Fitting a minibinder to an ankyrin repeat protein

This site posed a problem of mixed chemistry: its helices and loops offered oily side chains to be covered, but also charges and backbone groups that needed polar partners. The target was an ankyrin repeat domain-containing protein from Parelaphostrongylus tenuis, and the binder was a three-helix protein of 78 residues. Every structure and outcome here was computed by evaluating modelled interfaces, and none was measured.

The target sequence: MTASDLKTQPLRKAAFFNDVQSIAQLIEAGRSLYEQDMHGNTAFLISTMLGHREATALLLAHNAPVKVKNCDGWNPLIEAVSYGDRQIMTEVLRKLKTQSRMGPS

The starting binder: NKGKGLSDIAIEKVLTRFEKFLADKPEDRKIYRKGRKLKVLGGPPSAADEKVVTKFLKELEKAIDEALEELDKAEADQ

Backbone model:
């Protein structure tokens, strides 16, 4: 993720820096959790890749997309499992059964 | 199991499989996590690390696919 991506992508920027207050405010303001950067990363994928537990938990609580892959085929479940937090993995698994993919394909 | 209770039992089995997968590959997992963080920060991992990242990702995808099939089967048997 480049500095340019961070400037135009406030929800992903907040996830990058583990800024849970900004994440909550942006979600309240109607920012989509399905927004993807030029590499296909969502805010949730970024927070799991960086190991940001608080940002990851908050995004999950707001039904962050758990099936959206980036351009390399990586997705939040893959990263949550690699991180190894039982609670995060449990919540991702539960949401896999209820979520539909949304946004541009 | 009925409703959410069945999902909890099946999920516990899947989590145990994930934890076993991770325990079998502790060094590869560390290199994978490092390489993933570097990619988000805009830098490439080393060529050697990239090979480990790619291999670990393929193995992890397979383990996840198998575990998800097991979860779907357990829920379908209700």

Each mutant was built on the current lead, the best design up to that point, and compared with it.

1. With Arg33His + Val40Leu, engagement with the target was predicted to be enhanced. On the binder's second helix, His33 gave up arginine's salt bridge to target Glu79 but still hydrogen-bonded to Ser82 and rested on Tyr83. Leu40 kept valine's contacts with target Phe16, Met49 and Leu50 and also reached Ile46, plausibly filling that oily patch better. Neither edit could be credited alone, and both were carried forward.

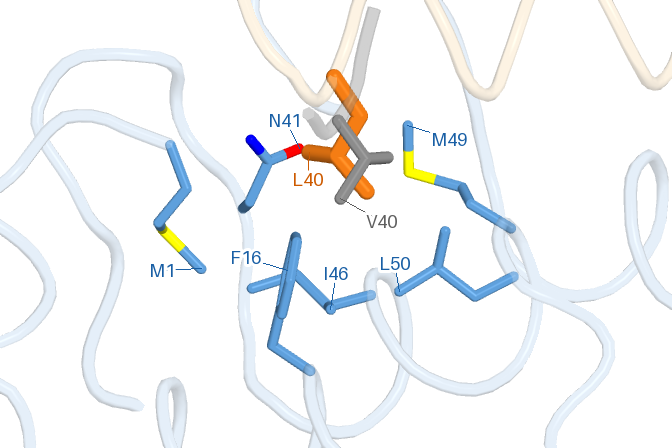
Val40Leu near target Phe16, Ile46, Met49 and Leu50, with the old side chain gray, the new one orange and target residues blue. These views use one predicted model apiece and draw its polar contacts as dashes; some don't hold up in repeat predictions, and the text doesn't count them.

2. With Arg29Gln + Ile64Val + Glu75Leu, predicted recognition continued essentially unaltered. Gln29 kept a hydrogen bond to the target backbone at Ser82 but lost the one at Tyr83. Val64 still touched target Leu77, Ile78 and Val81, while Leu75 traded a salt bridge with target Arg101 for contact with Lys97. These positions seemed tolerant, but the edits were not kept.

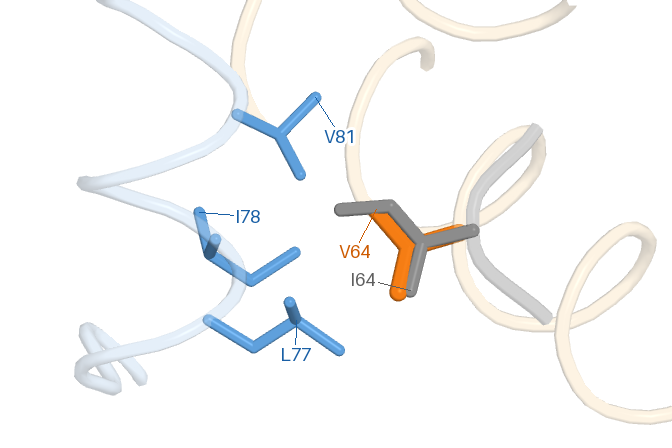
Ile64Val beside target Leu77, Ile78 and Val81.

3. The Arg29His + Lys39Asp + Leu57Trp form performed far worse than the current lead in the model. Lys39 had paired with target Asp72 and lain against Trp74; Asp39 put like charges together, a likely penalty. His29 lost the bond to target Tyr83, and binder His33 lost its bonds to Ser82. Trp57 added target Trp74 to its Ile78 contact, without rescuing the mutant.

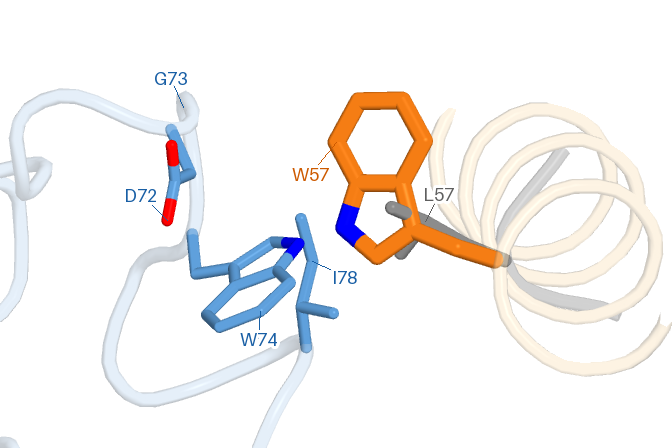
Leu57Trp near target Asp72, Gly73, Trp74 and Ile78.

4. The predicted effect of Phe18Tyr + Leu57His on binding was detrimental. Tyr18, on the first helix, still met target Val81 and Met89, and His57 still met Ile78, though binder Leu60 slipped off Val81. Both edits brought polar atoms to nonpolar surfaces, but the contacts did not show which mattered.

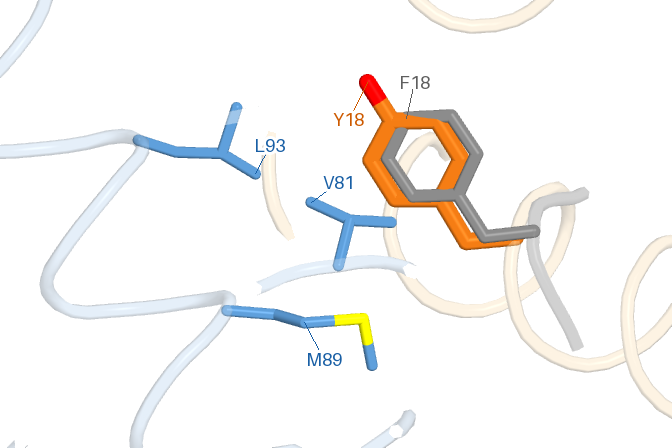
Phe18Tyr beside target Val81, Met89 and Leu93.

5. Predicted binding after Leu22Tyr + Arg29Phe + Arg36Leu was far worse than that of the current lead. The model found no reliable placement, so the new contacts were unknown. Previously, Leu22 had touched target Ser82, Arg29 had bonded to the nearby backbone, and Arg36 had paired with Glu79 while lying on Trp74. Neither phenylalanine nor leucine could supply the arginines' polar interactions.

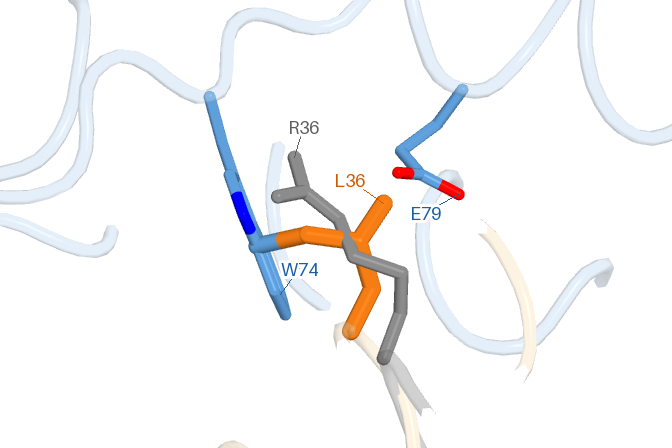
Arg36Leu with target Trp74 and Glu79.

6. When the binder took on Lys39Trp + Leu71Asp, its modelled engagement was impaired. Trp39 preserved contact with target Trp74 but lacked the charge to pair with Asp72. On the third helix, Leu71 had leaned on target Lys97, whereas Asp71 found no lasting partner. An opposite charge nearby evidently did not guarantee a salt bridge.

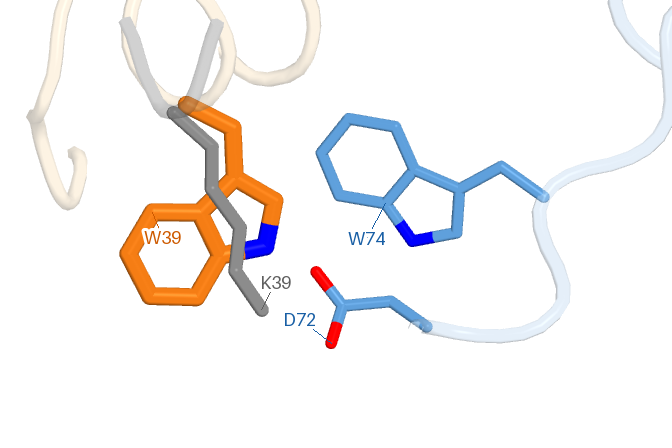
Lys39Trp beside target Asp72 and Trp74.

7. Once His33Asn + Leu57Phe + Glu61Ser was made, predicted recognition deteriorated. Asn33 retained the hydrogen bonds to target Ser82 but lost the ring's packing against Ser82 and Tyr83. Ser61 hardly reached target Ile78, which glutamate had covered. Phe57 spread from Ile78 onto Gly73 and Trp74, but the loss of packing from the shortened side chains may have counted for more.

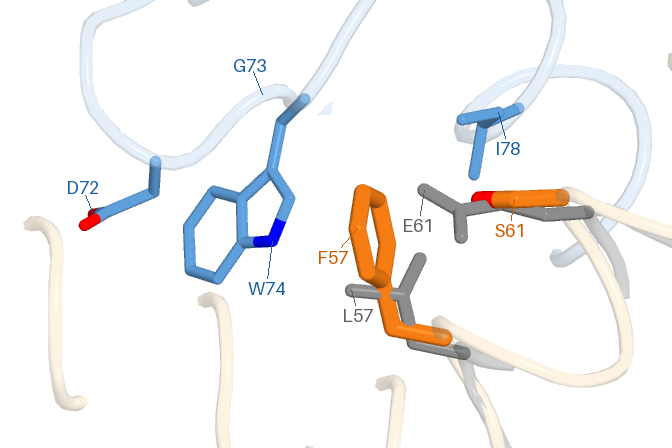
Leu57Phe and Glu61Ser near target Gly73, Trp74 and Ile78.

8. The Leu22Val + Leu60Phe form was computed to perform worse than the current lead. Val22 shifted from target Ser82 to Val81, while Phe60 touched the same Ile78, Val81 and Ser82 as leucine had. The ring may have crowded this central spot, since distant links also disappeared, including binder Asp72's salt bridge to target Lys97.

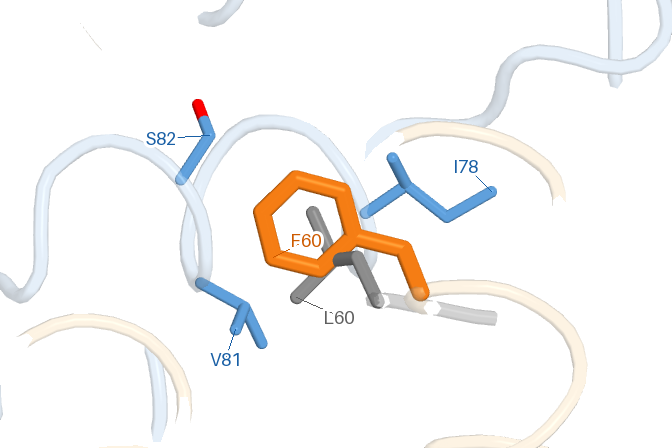
Leu60Phe against target Ile78, Val81 and Ser82.

9. The modelled effect of Leu22Arg + Lys39Asp was unfavorable. Where leucine had simply touched target Ser82, Arg22 hydrogen-bonded to the backbone from Val81 to Tyr83. Binder Arg29 lost its own bonds there, so one arginine apparently displaced the other. Meanwhile, Asp39 again faced target Asp72 with repulsion in place of a salt bridge.

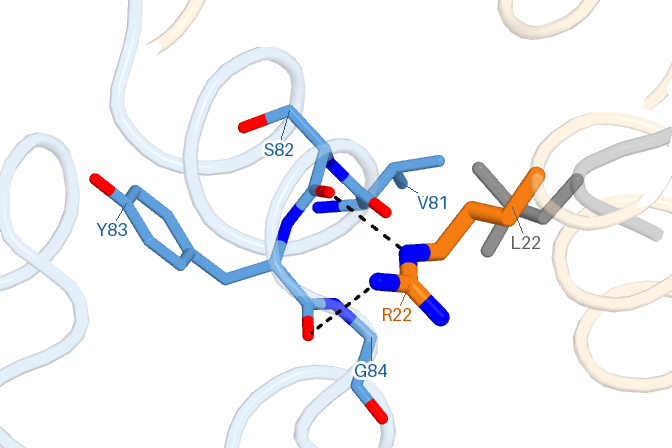
Leu22Arg along target Val81, Ser82, Tyr83 and Gly84.

10. After Phe18Leu + Leu60Val + Glu75Asp, expected binding fell below that of the current lead. Leu18 kept target Val81 but no longer reached Met89, and Val60 kept Ile78 and Val81 but lost Ser82. Asp75 preserved the salt bridge to target Arg101, which made thinner packing at the center the likelier cause.

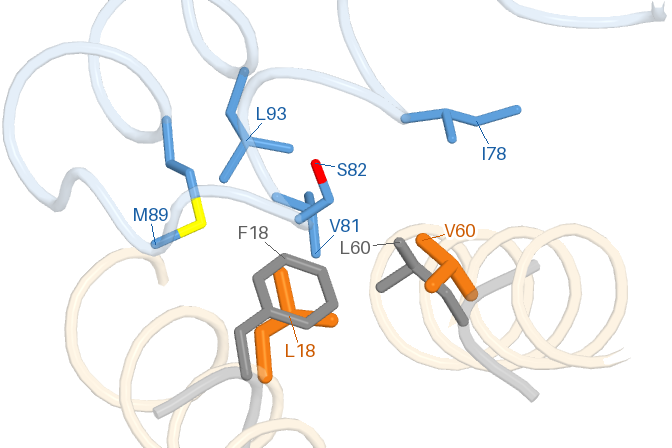
Leu60Val and Phe18Leu near target Ile78, Val81, Ser82 and Met89.

11. With Ser7Ile + Tyr32Phe + Leu57His, engagement was predicted to strengthen. Position 7 made no persistent target contact before or after. Phe32 stayed against target Glu79 and Ser82, losing tyrosine's hydrogen bond to Glu79, and His57 added target Trp74 to leucine's Ile78 contact. No edit was isolated, although histidine's presence here cast suspicion on Tyr18 in mutant 4. This became the current lead, with all three edits retained.

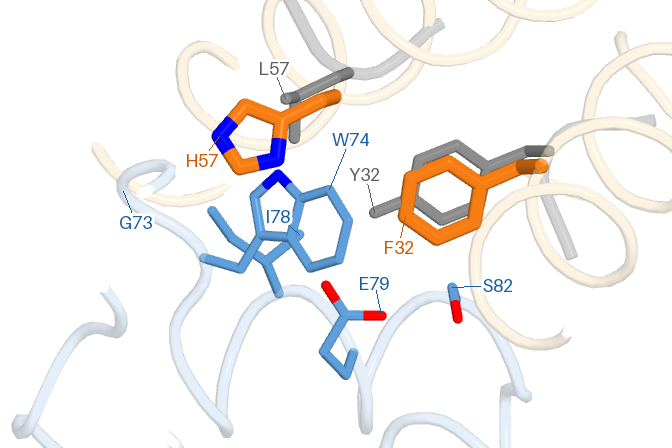
Tyr32Phe and Leu57His near target Trp74, Ile78, Glu79 and Ser82.

12. With Phe32Met + Arg36Met, predicted recognition deteriorated sharply. Met32 only grazed target Ile78 and Ser82, where the ring had sat against Glu79 and Ser82. Met36 kept target Trp74 and Glu79 and added Met49, but could form no salt bridge. Covering an acid while removing its charged partner was probably costly.

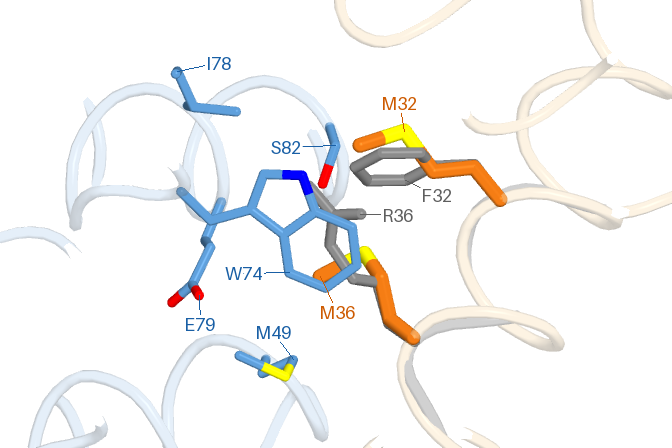
Arg36Met and Phe32Met near target Met49, Trp74, Glu79 and Ser82.

13. The Ile11Lys + Leu22Asn + Leu71Arg form fared far worse than the current lead in prediction. Ile11 had rested on target Thr90 and Arg94; Lys11 scarcely met Thr90. Arg71 left target Leu93 for Lys97, and Asn22 exchanged Ser82 packing for a backbone bond to Val81. Salt bridges to target Arg94 and Lys97 vanished, suggesting that added positive charge suited this basic helix poorly.

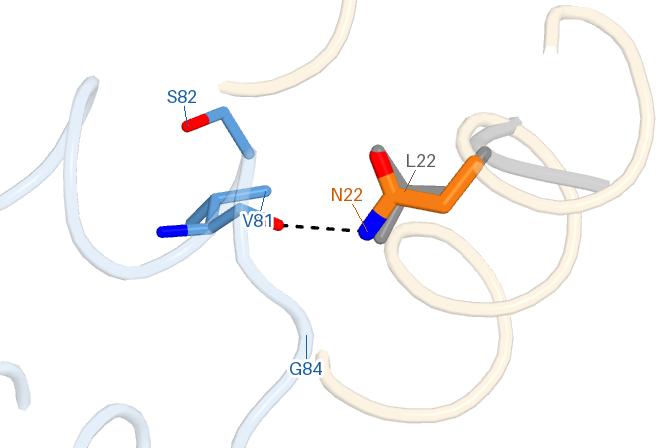
Leu22Asn near target Val81, Ser82 and Gly84.

14. The computed effect of Phe18Leu + Leu22Tyr + Glu75Asp was strongly detrimental. Leu18 again fell short of target Met89, and Tyr22 lost Ser82 without finding a stable substitute. Asp75 kept the pairing with target Lys97. The first helix seemed to shift, as binder Asp8 and Glu19 lost their salt bridges to target Arg94 and Arg86.

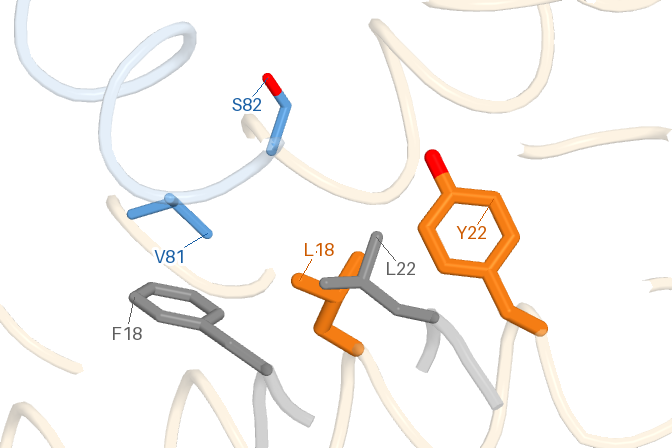
Phe18Leu and Leu22Tyr near target Val81 and Ser82, with the old binder overlaid on the new pose.

15. Binding after Leu22Phe + Arg36Glu + Glu61Asp was predicted to be much poorer than the current lead's. No trustworthy complex emerged. Glu36 would have set an acid beside target Glu79, arginine's former partner, making repulsion a plausible cause. The edits at 22 and 61, positions that had touched target Ser82 and Ile78, could also have contributed.

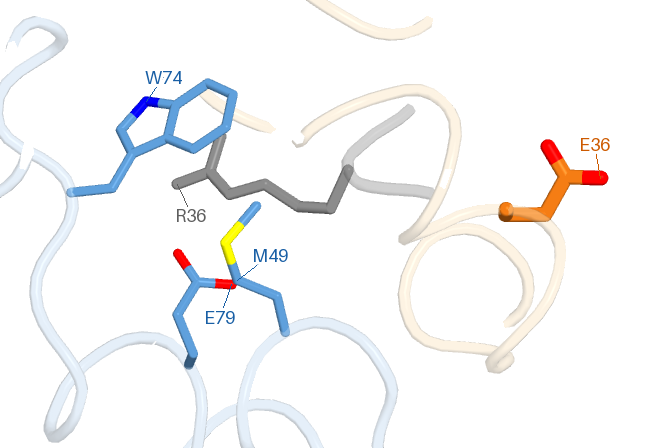
Arg36Glu near target Met49, Trp74 and Glu79, with the mutant overlaid on the earlier design's pose.

16. When the binder took on Phe18Tyr + Ile64Val, predicted engagement weakened. Tyr18 left target Met89 and hydrogen-bonded to the Ser82 backbone, while Val64 lost target Val81. The Asp8 and Glu19 salt bridges from the binder's first helix broke too. Since Val64 had been tolerated in mutant 2, tyrosine was the likelier culprit.

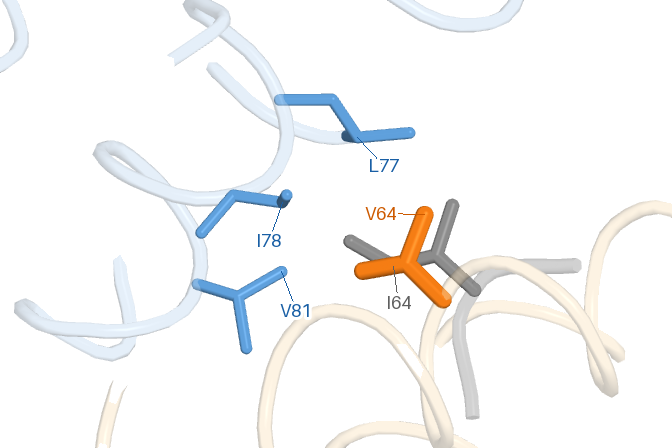
Ile64Val with target Leu77, Ile78 and Val81.

17. Once Asp8Glu + Glu12Ser + Lys37Ile was introduced, modelled recognition declined. Glu8 maintained the salt bridge to target Arg94, and Ile37 touched target Leu50 as lysine had. The clearest change was at Ser12, which was short and uncharged and gave up glutamate's pairing with target Arg86.

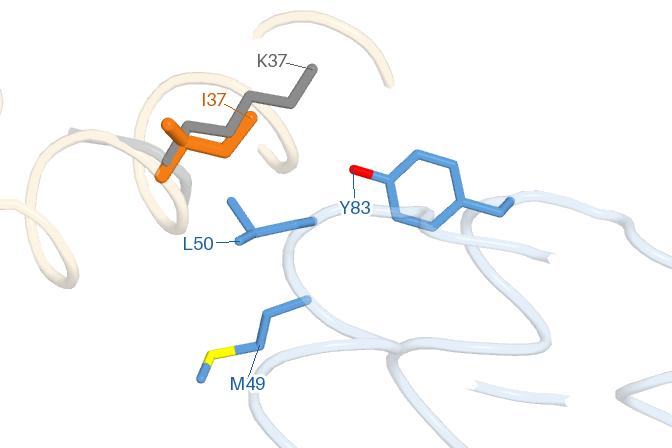
Lys37Ile near target Met49, Leu50 and Tyr83.

18. The Glu12Arg + Leu15Ala + Phe32Trp form was predicted to perform far below the current lead. Arg12 replaced the salt bridge to target Arg86 with a backbone hydrogen bond and brought a like charge. Ala15 still touched target Arg86 but lost Met89. Trp32 added target Ile78, yet binder His33 lost its bond to the Ser82 side chain, perhaps through crowding.

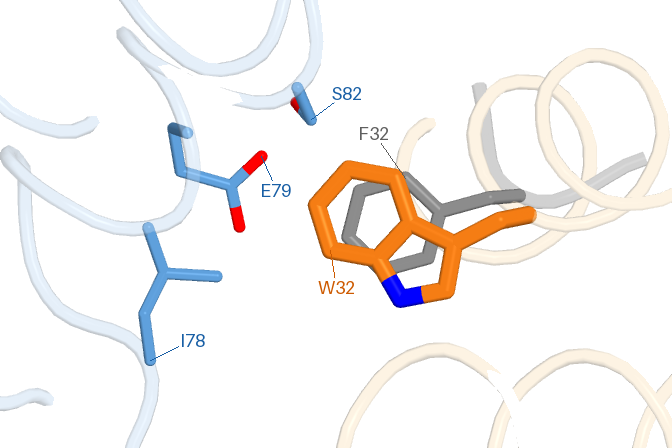
Phe32Trp against target Ile78, Glu79 and Ser82.

19. The predicted effect of Phe18Met + Leu40Tyr was severely detrimental, and the model could not place the binder with confidence. Phe18 had covered target Val81 and Met89, and Leu40 had fitted against Ile46, Met49 and Leu50. Losing the ring at one patch or forcing a bulky, polar ring into the other could have been responsible.

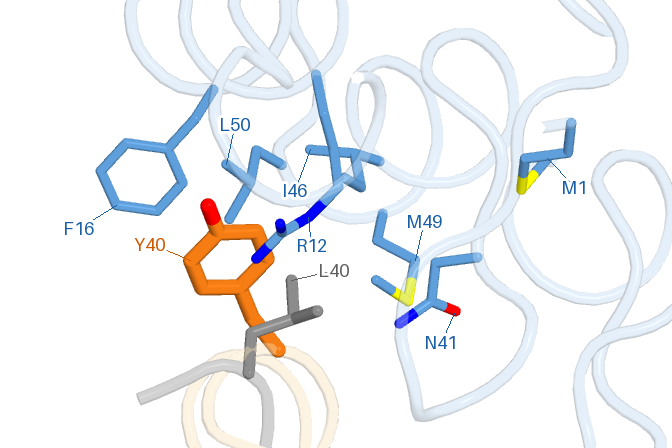
Leu40Tyr near target Phe16, Ile46, Met49 and Leu50.

The best design overall was mutant 11, carrying Ser7Ile + Tyr32Phe + Arg33His + Val40Leu + Leu57His. It was predicted to bind far better than the starting binder, with a confidently modelled interface.

Its sequence: NKGKGLIDIAIEKVLTRFEKFLADKPEDRKIFHKGRKLKLLGGPPSAADEKVVTKFHKELEKAIDEALEELDKAEADQ

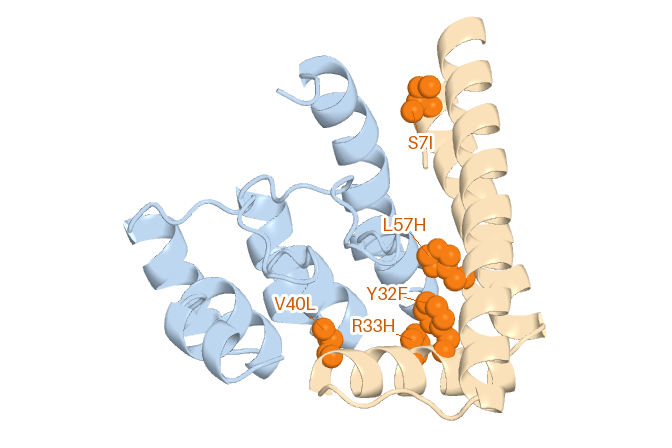
The whole final complex, with the target pale blue, the binder pale orange and side chains that differ from the start as orange spheres.

What did this target want? Because edits always came in groups, each preference remained an inference. The predictions favored closely fitted nonpolar side chains on the binder: Leu15 and Phe18 over target Met89, Phe18, Leu60 and Ile64 around Val81, Leu40 against Ile46, Met49 and Leu50, and Ile11 and Leu71 along the helix bearing Thr90 and Leu93. Around target Ser82, they favored binder Leu22, the rings of Phe32 and His33, and hydrogen bonds from positions 29 and 33. Binder His57 suited target Trp74 and Ile78, and position 75 seemed forgiving.

They also favored matched charges: binder Arg36 and Lys39 opposite target Glu79 and Asp72, and binder Asp8, Glu12, Glu19 and Asp72 opposite target Arg94, Arg86 and Lys97. They argued against neutralizing or reversing the charges at binder positions 12, 36 and 39, replacing Phe18, or putting large rings at 22, 40 or 60. Extra contacts alone did not ensure better predicted binding, particularly when an existing charge pair or hydrogen bond was lost.